The starting design was a 68-residue minibinder against the Rieske iron-sulfur subunit of a bacterial cytochrome bc1 complex. Every structure and binding outcome here was computed, not measured.

Target sequence: MDTFLDEIRVFIQRKGNGYRAMSAVCTHLGCTVNPDEKAGEGFRCPCHGSVFDEDGRVLEGPAPAPLPCYAVSLARDGRLVVDRDRTVTADRYLMLDTASTDAEGEPA

Starting design: MKRFKKFKGKFRDFDGDEPVEFEVYQNEDSGEEFIRIFAIRLKKSSGKPNPLTIPLAMLEEAFKELKQ

Predicted complex (target, then binder):
Amino acid sequence: MDTFLDEIRVFIQRKGNGYRAMSAVCTHLGCTVNPDEKAGEGFRCPCHGSVFDEDGRVLEGPAPAPLPCYAVSLARDGRLVVDRDRTVTADRYLMLDTASTDAEGEPA
Amino acid sequence: MKRFKKFKGKFRDFDGDEPVEFEVYQNEDSGEEFIRIFAIRLKKSSGKPNPLTIPLAMLEEAFKELKQ
């Protein structure tokens, strides 16, 4: 069973002390979305040309929906935990202090 | 002009023995940083993909490579 891996297709984004996990799976047909290096921001699906902003919102189809974000928490042992079975809105960041404190920060 | 600065690496200790490949990006204008975690050879023997768990120190090490 060493060639049929579930691929992890996730962006971990950091803004200041906040962390967000976003799916890298295009909402059109499931191709892997890449950072849009030409634009320098956001993401682009290579299969059919869908374009997403940095929050995963669709800027250009055919993708019918934004890239989902996943729930992120900090385990007591210092691991960042991304629950890919639980989606949250793009404005939900796990806010950490500079010392890897658990999620005491609050989104505004 | 927005640009990405990019670095490739691997995580070990990814809640298992399999390394996870990644690319770290920084938008040079905004300073926003992110890691694209993508396919490597994850075993499915334990019911993966479960929650992705990453030592925070490893993420910070990866981001540090961008800042030089």
């Amino acid at each position: 069973m060493d060639t049929f891996l579930d691929e992890i297709r996730v962006f971990i984004q950091r803004k200041g002390n906040g962390y967000r996990a976003m799916s890298a799976v295009c909402t059109h047909l499931g191709c892997t979305v890449n950072p849009d290096e030409k634009a320098g921001e956001g993401f682009r699906c290579p299969c059919h040309g869908s374009v997403f902003d940095e929050d995963g919102r669709v800027l250009e189809g055919p993708a019918p929906a934004p890239l989902p974000c996943y729930a992120v928490s900090l385990a007591r042992d210092g691991r960042l935990v991304v629950d890919r079975d639980r989606t949250v809105t793009a404005d939900r960041y796990l806010m950490l202090d500079t010392a890897s404190t658990d999620a005491e920060g609050e989104p505004a | 002009m927005k640009r990405f600065k990019k670095f490739k690496g691997k995580f070990r200790d990814f809640d298992g023995d399999e390394p996870v490949e990644f690319e770290v990006y920084q938008n040079e204008d905004s300073g926003e940083e992110f890691i694209r975690i993508f396919a490597i050879r994850l075993k499915k023997s334990s019911g993966k993909p479960n929650p992705l768990t990453i030592p925070l120190a490893m993420l910070e090490e990866a981001f540090k490579e961008l800042k030089q």

Two binder strands paired with the target backbone, the third along target I8 to R14 and the fourth along target L80 to V82. Binder F34 lay against target F11, Q13, P35 and F43. Binder K2, F4 and K6 met the acidic loop around target E37 and E41, while the binder's helix set L56 and L59 against target Y19.

## Mutant 1

The changes were G16→Y, E32→L and N50→G. Binder G16 had no steady contact, E32 sat near target E54, and N50 grazed target R84. With these changes, predicted binding went up, and the mutant became the running best.

Y16 brushed target I8, L32 brushed target E54, and the G50 backbone hydrogen-bonded to target R84. Relief of repulsion between the glutamates may have helped, as may glycine's flexibility.

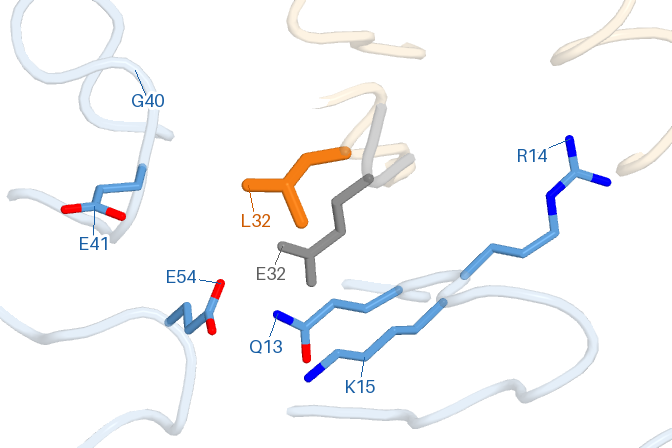
E32→L near target Q13 and E54, with the old side chain gray, the new one orange and target residues blue. In every panel, a dashed line is a polar contact in that particular model; a bond that most other predictions lack is treated as absent in the text.

## Mutant 2

K2→R, Y25→E and L59→F altered residues that grazed target E37 and rested on target P35 and L80, respectively. Predicted affinity was lower than for the running best.

R2 made no steady contact, while E25 and F59 only skimmed target P35 and I12. Binder K6 also lost its salt bridge to target E37. Looser packing plausibly contributed.

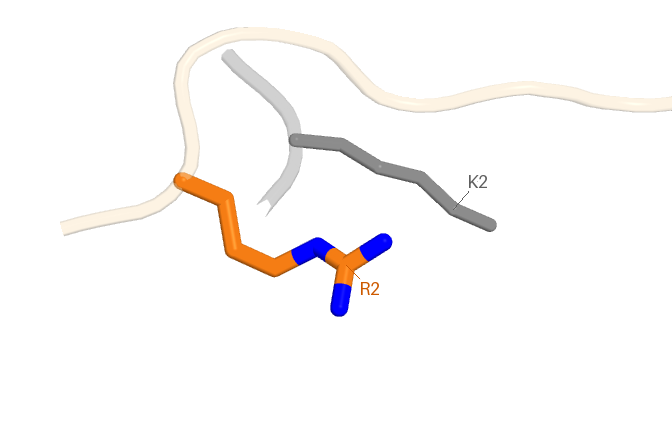
K2→R, with the old binder laid onto the new pose and no target residue close enough to draw.

## Mutant 3

I37→V shortened a strand residue paired with target V10, and F63→Y added a hydroxyl to a helix residue lying on target R14. Modelled affinity was severely compromised.

V37 kept the backbone bond and touched target I8, and Y63 stayed on target R14. Binder D13 and F14 lost contact with target R79, but these shifts hardly explained so large a drop.

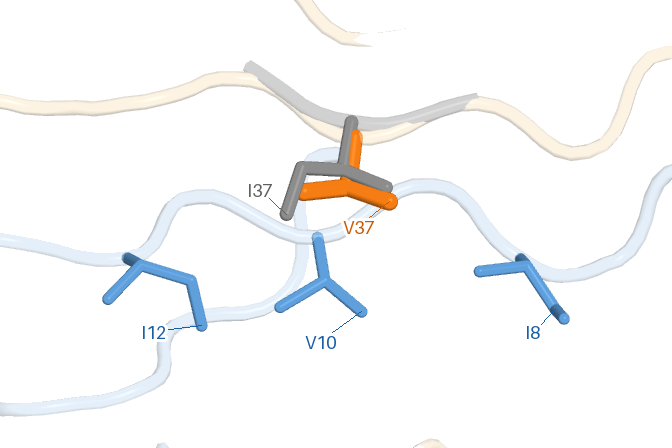
I37→V beside target I8, V10 and I12.

## Mutant 4

F4→L, L32→V and L56→I came together. Binder F4 had covered target E37 and G40, L32 had grazed target E54, and L56 had nestled among target Y19, L74 and L96. The prediction read as a loss in affinity.

L4 no longer reached target G40, V32 skimmed target R14, and I56 exchanged target L96 for L80. Smaller or differently branched side chains may have fitted less well.

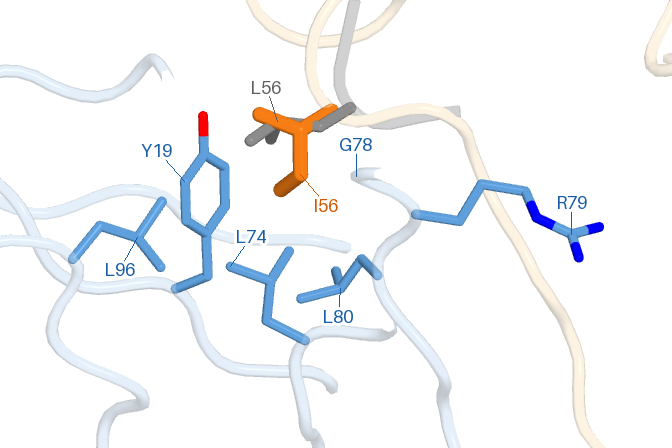
L56→I among target Y19, L74, L80 and L96.

## Mutant 5

Y25→E, F38→G and K44→R replaced rings lying on target P35 and R9 and a loop lysine brushing target D2 and F4. Computed binding went down sharply.

E25 stayed on target P35, and G38 only grazed target I8. R44 bonded to the backbone of target F4 but approached the positive target R84. Losing both rings was a likely cost.

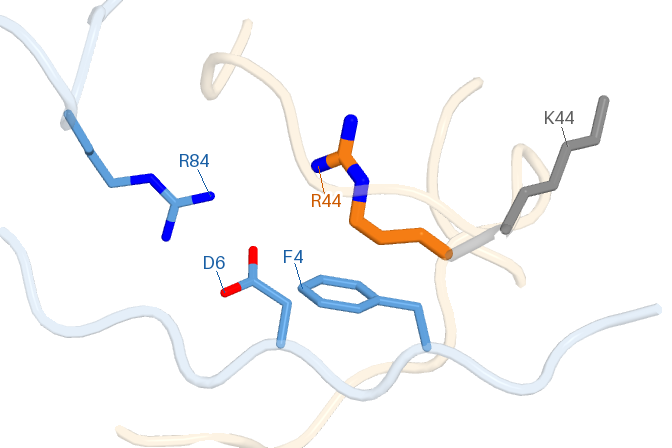
K44→R near target F4, D6 and R84, with the old binder laid onto the new pose.

## Mutant 6

F4→Y and Y25→N changed the binder rings that touched target E37 and G40, and target P35, respectively. Against the running best, expected affinity was lower.

Y4 kept its neighbours and added target P35, which N25 also touched. Binder R36 came away from target A24 and T32, but the contacts gave no clear cause.

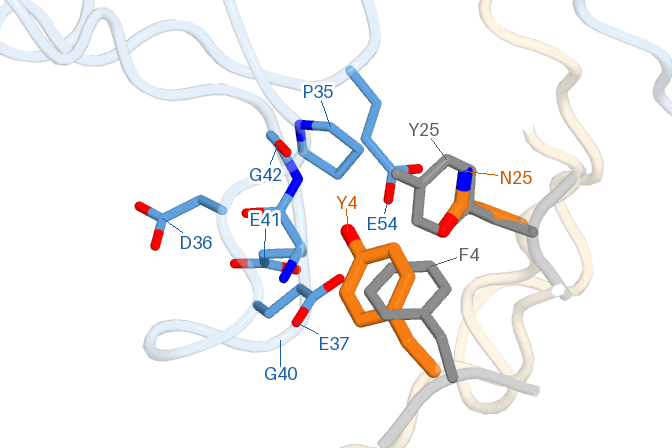
F4→Y and Y25→N beside target P35, E37 and G40.

## Mutant 7

The changes were F14→K, K44→L and T53→P. Binder F14 had leaned on target R79, K44 had skimmed target D2 and F4, and T53 had hydrogen-bonded to target R79 and touched V81. Predicted affinity was compromised.

K14 put a positive charge near target R79, L44 had no steady partner, and P53 kept only the packing against that arginine. Charge repulsion was a plausible cause.

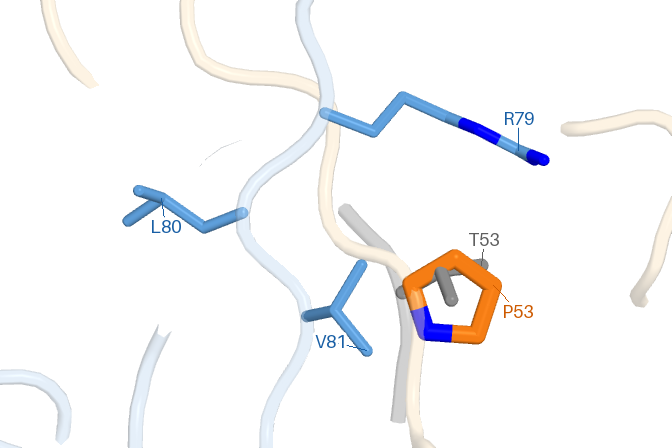
T53→P beside target R79, L80 and V81.

## Mutant 8

I37→F enlarged the strand residue paired with target V10, and P49→H replaced a loop residue grazing target R84 and D85. The model suggested no real difference in affinity, and the running best stood.

F37 lay on target I8 and I12, and H49 brushed target D85. New hydrophobic contact may have offset the lost backbone bond.

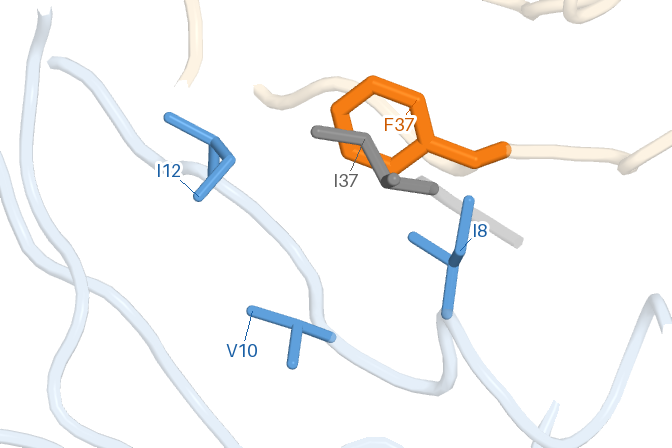
I37→F beside target I8, V10 and I12.

## Mutant 9

R3→H and Y16→S altered loop residues in light contact with target E37 to G40 and target I8, respectively. Predicted binding went down.

Neither new residue held a steady contact. Removing a positive charge near the target's acidic loop may have mattered, as may the lost salt bridge from binder D13 to target R79.

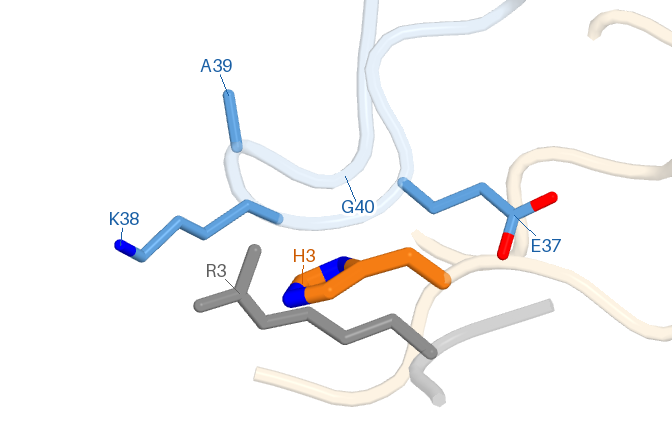
R3→H near target E37, K38, A39 and G40.

## Mutant 10

P51→E and T53→P both fell in the fourth strand, where P51 had rested on target V81 and T53 had touched it while hydrogen-bonding to target R79. Computed affinity was higher, and this mutant became the running best.

E51 touched target V81 and, despite the like charge, D83, while P53 lay on target R79. Binder N27 and S30 gained hydrogen bonds to target E54, suggesting a favorable resettling. T53→P had also appeared in mutant 7, so it did not guarantee a gain.

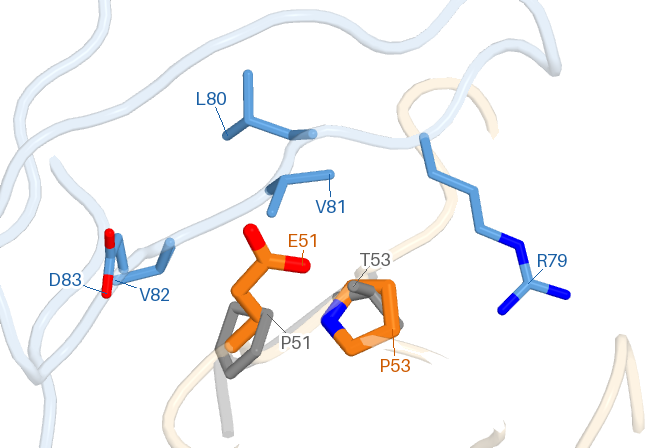
P51→E and T53→P along target R79, V81 and D83.

## Mutant 11

R36→Q was paired with K64→D. On the third strand, R36 had formed a salt bridge with target E7, hydrogen-bonded to target N34 and lain on target F11 and P35. K64, in the helix, had no steady contact. Modelled affinity was badly compromised.

Q36 retained only target F11. A new salt bridge from D64 to target R14 apparently could not compensate.

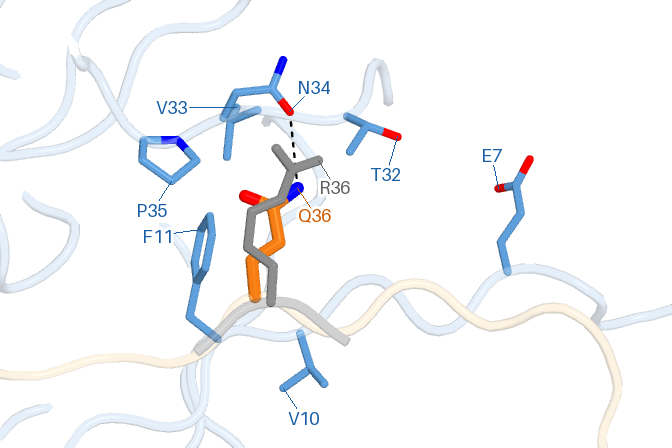
R36→Q among target E7, F11, N34 and P35.

## Mutant 12

R36→Q again replaced the partner of target E7, now with L59→F at a helix position touching target I12 and L80. The prediction pointed to a large loss in affinity.

Q36 hydrogen-bonded to target V33 and N34, and F59 added target Y19. The missing salt bridge, shared with mutant 11, was a likely contributor, though neither change was tested alone.

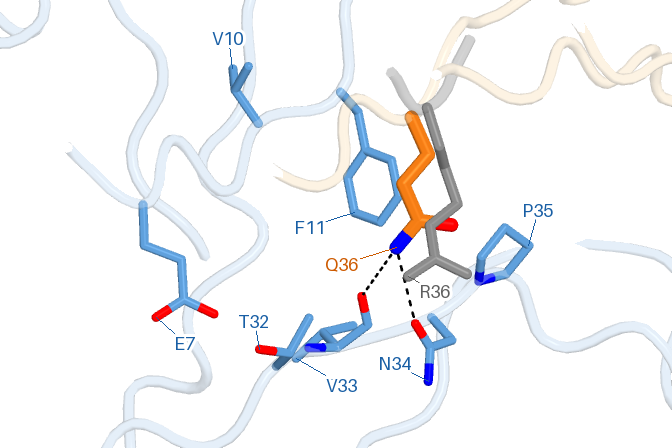
R36→Q near target E7, F11, V33 and N34.

## Mutant 13

The changes were D17→I, F34→V and I37→L. Binder D17 had no steady partner, F34 had spanned target F11, Q13, P35 and F43, and I37 had paired with target I8. Expected binding fell steeply.

I17 grazed target T3, and L37 shifted to target V10 and I12. V34 lost target P35 and F43, probably leaving that hydrophobic patch underfilled.

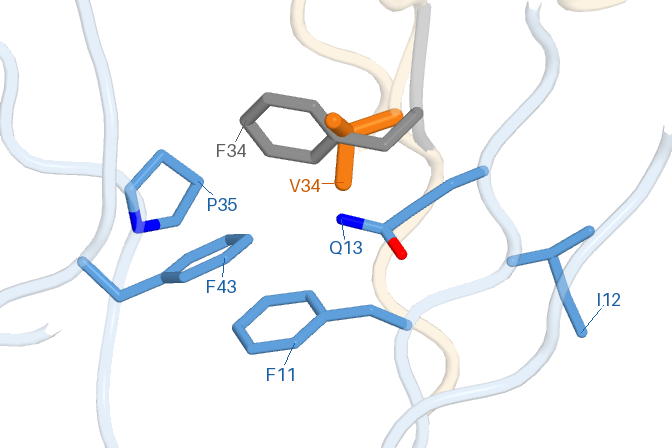
F34→V among target F11, Q13, P35 and F43.

## Mutant 14

K6→R, S30→T and L59→F altered residues that had salt-bridged target E37, hydrogen-bonded to target E54, and touched target I12 and L80, respectively. Predicted affinity was far lower than for the running best.

R6 kept the bridge, T30 lost its bond, and F59 again reached target Y19. Every mutant carrying L59→F had lost ground, suggesting a poor fit for the ring, although other changes always accompanied it.

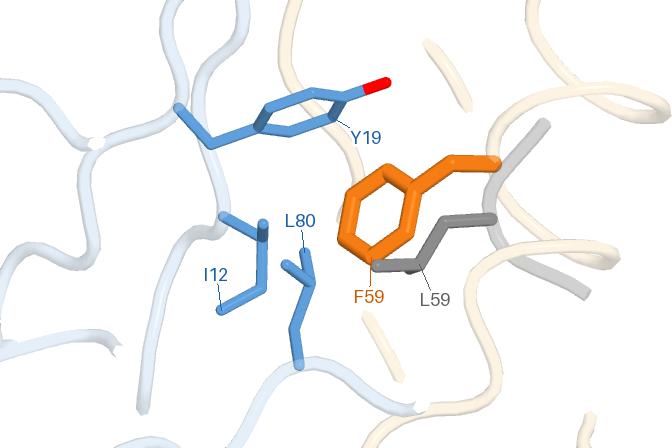
L59→F among target I12, Y19 and L80.

## Mutant 15

Y25→F, L32→E and I54→R came together. Binder Y25 had touched target P35 and E37, L32 had met target Q13 and E54, and I54 had lain on target I12 while pairing with L80. Computed affinity was severely compromised.

The binder could not be placed reliably, so its new contacts were unknown. Introducing charges at two hydrophobic contact positions was a plausible cause.

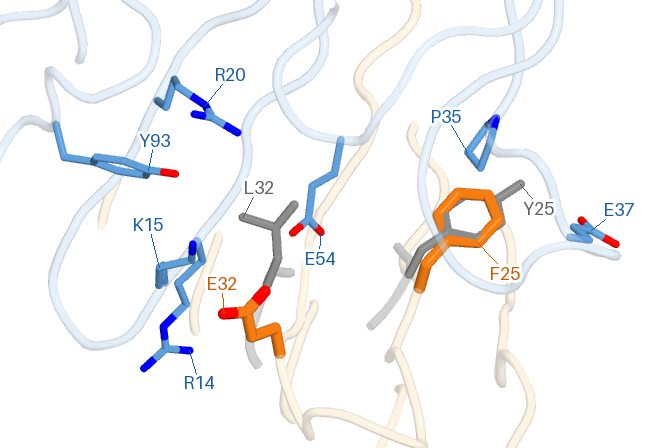
L32→E and Y25→F, shown with target R14, P35, E37 and E54.

## Mutant 16

The changes were K6→F, L32→F and E51→D. Binder K6 had bridged to target E37, L32 had rested on target Q13 and E54, and E51 on target V81 and D83. The model indicated a large loss in affinity.

F32 kept the same neighbours, while the shorter D51 stopped packing against target D83 yet stayed near its charge. F6 had no steady contact, and losing that salt bridge may have loosened the hold on the acidic loop.

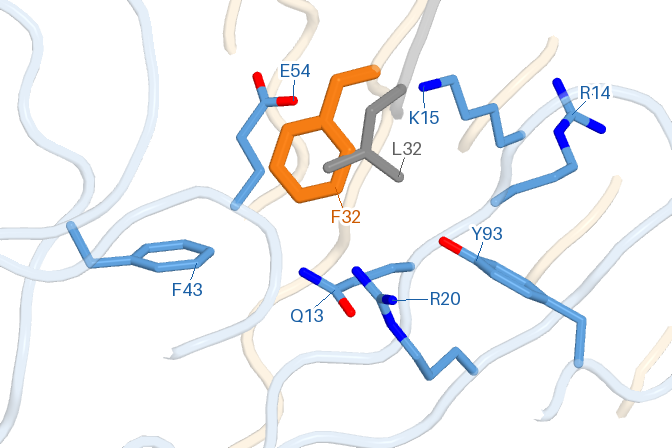
L32→F near target Q13, R14 and E54.

## Mutant 17

E33→T, I54→T and F63→Q were combined. Binder E33 had held target R14 by a backbone bond and a salt bridge, F63 had lain against the same arginine, and I54 had engaged target I12 and L80. Predicted binding dropped greatly.

No dependable arrangement of the complex emerged. Removing both partners of target R14 while making position 54 polar may have been responsible.

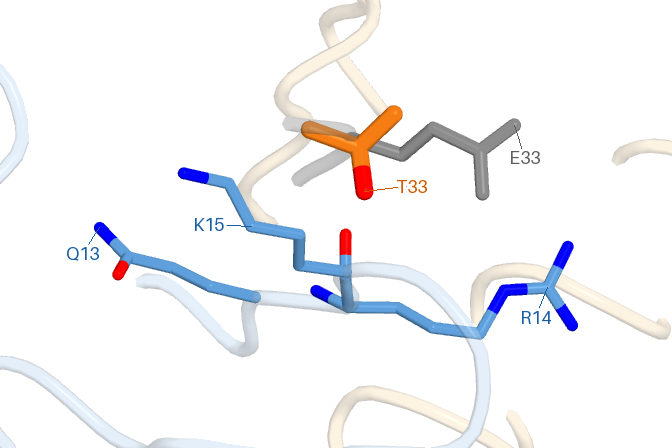
E33→T near target Q13, R14 and K15, with the mutant laid onto the earlier design's pose.

## The final design

Mutant 10 was the best overall, carrying G16→Y, E32→L, N50→G, P51→E and T53→P. Its interface was modelled with confidence, and its predicted binding was far better than that of the starting design.

Final sequence: MKRFKKFKGKFRDFDYDEPVEFEVYQNEDSGLEFIRIFAIRLKKSSGKPGELPIPLAMLEEAFKELKQ

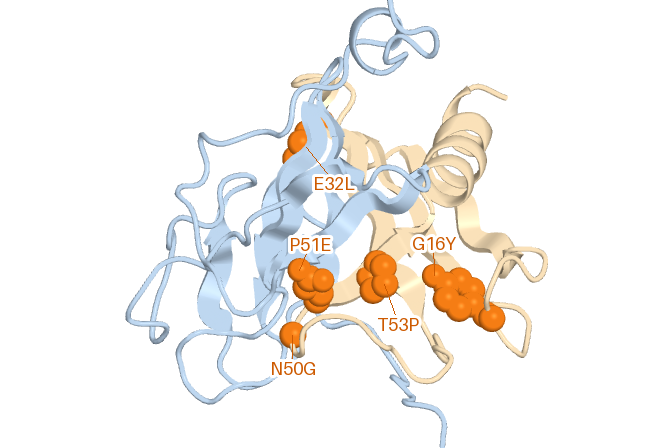
The final complex, with the target pale blue, the binder pale orange and side chains that differ from the start as orange spheres.

Because changes always came in groups, preferences at single positions remained inferences. The predictions favored a binder whose third and fourth strands paired with the target backbone, with an aromatic F34 on target F11 and F43, a long, positive R36 reaching target E7, and a hydrophobic I54 on target I12. They also favored leucines at binder positions 32, 56 and 59, and binder G50, E51 and P53 together. Target R14 was best met by binder E33 and F63, and the region of target P35 and E37 by the rings of binder F4 and Y25 and the charge of K6.

The predictions argued against shrinking those rings, neutralizing binder K6 or R36, enlarging binder L59, making position 54 polar, or placing like charges beside target E54 or R79.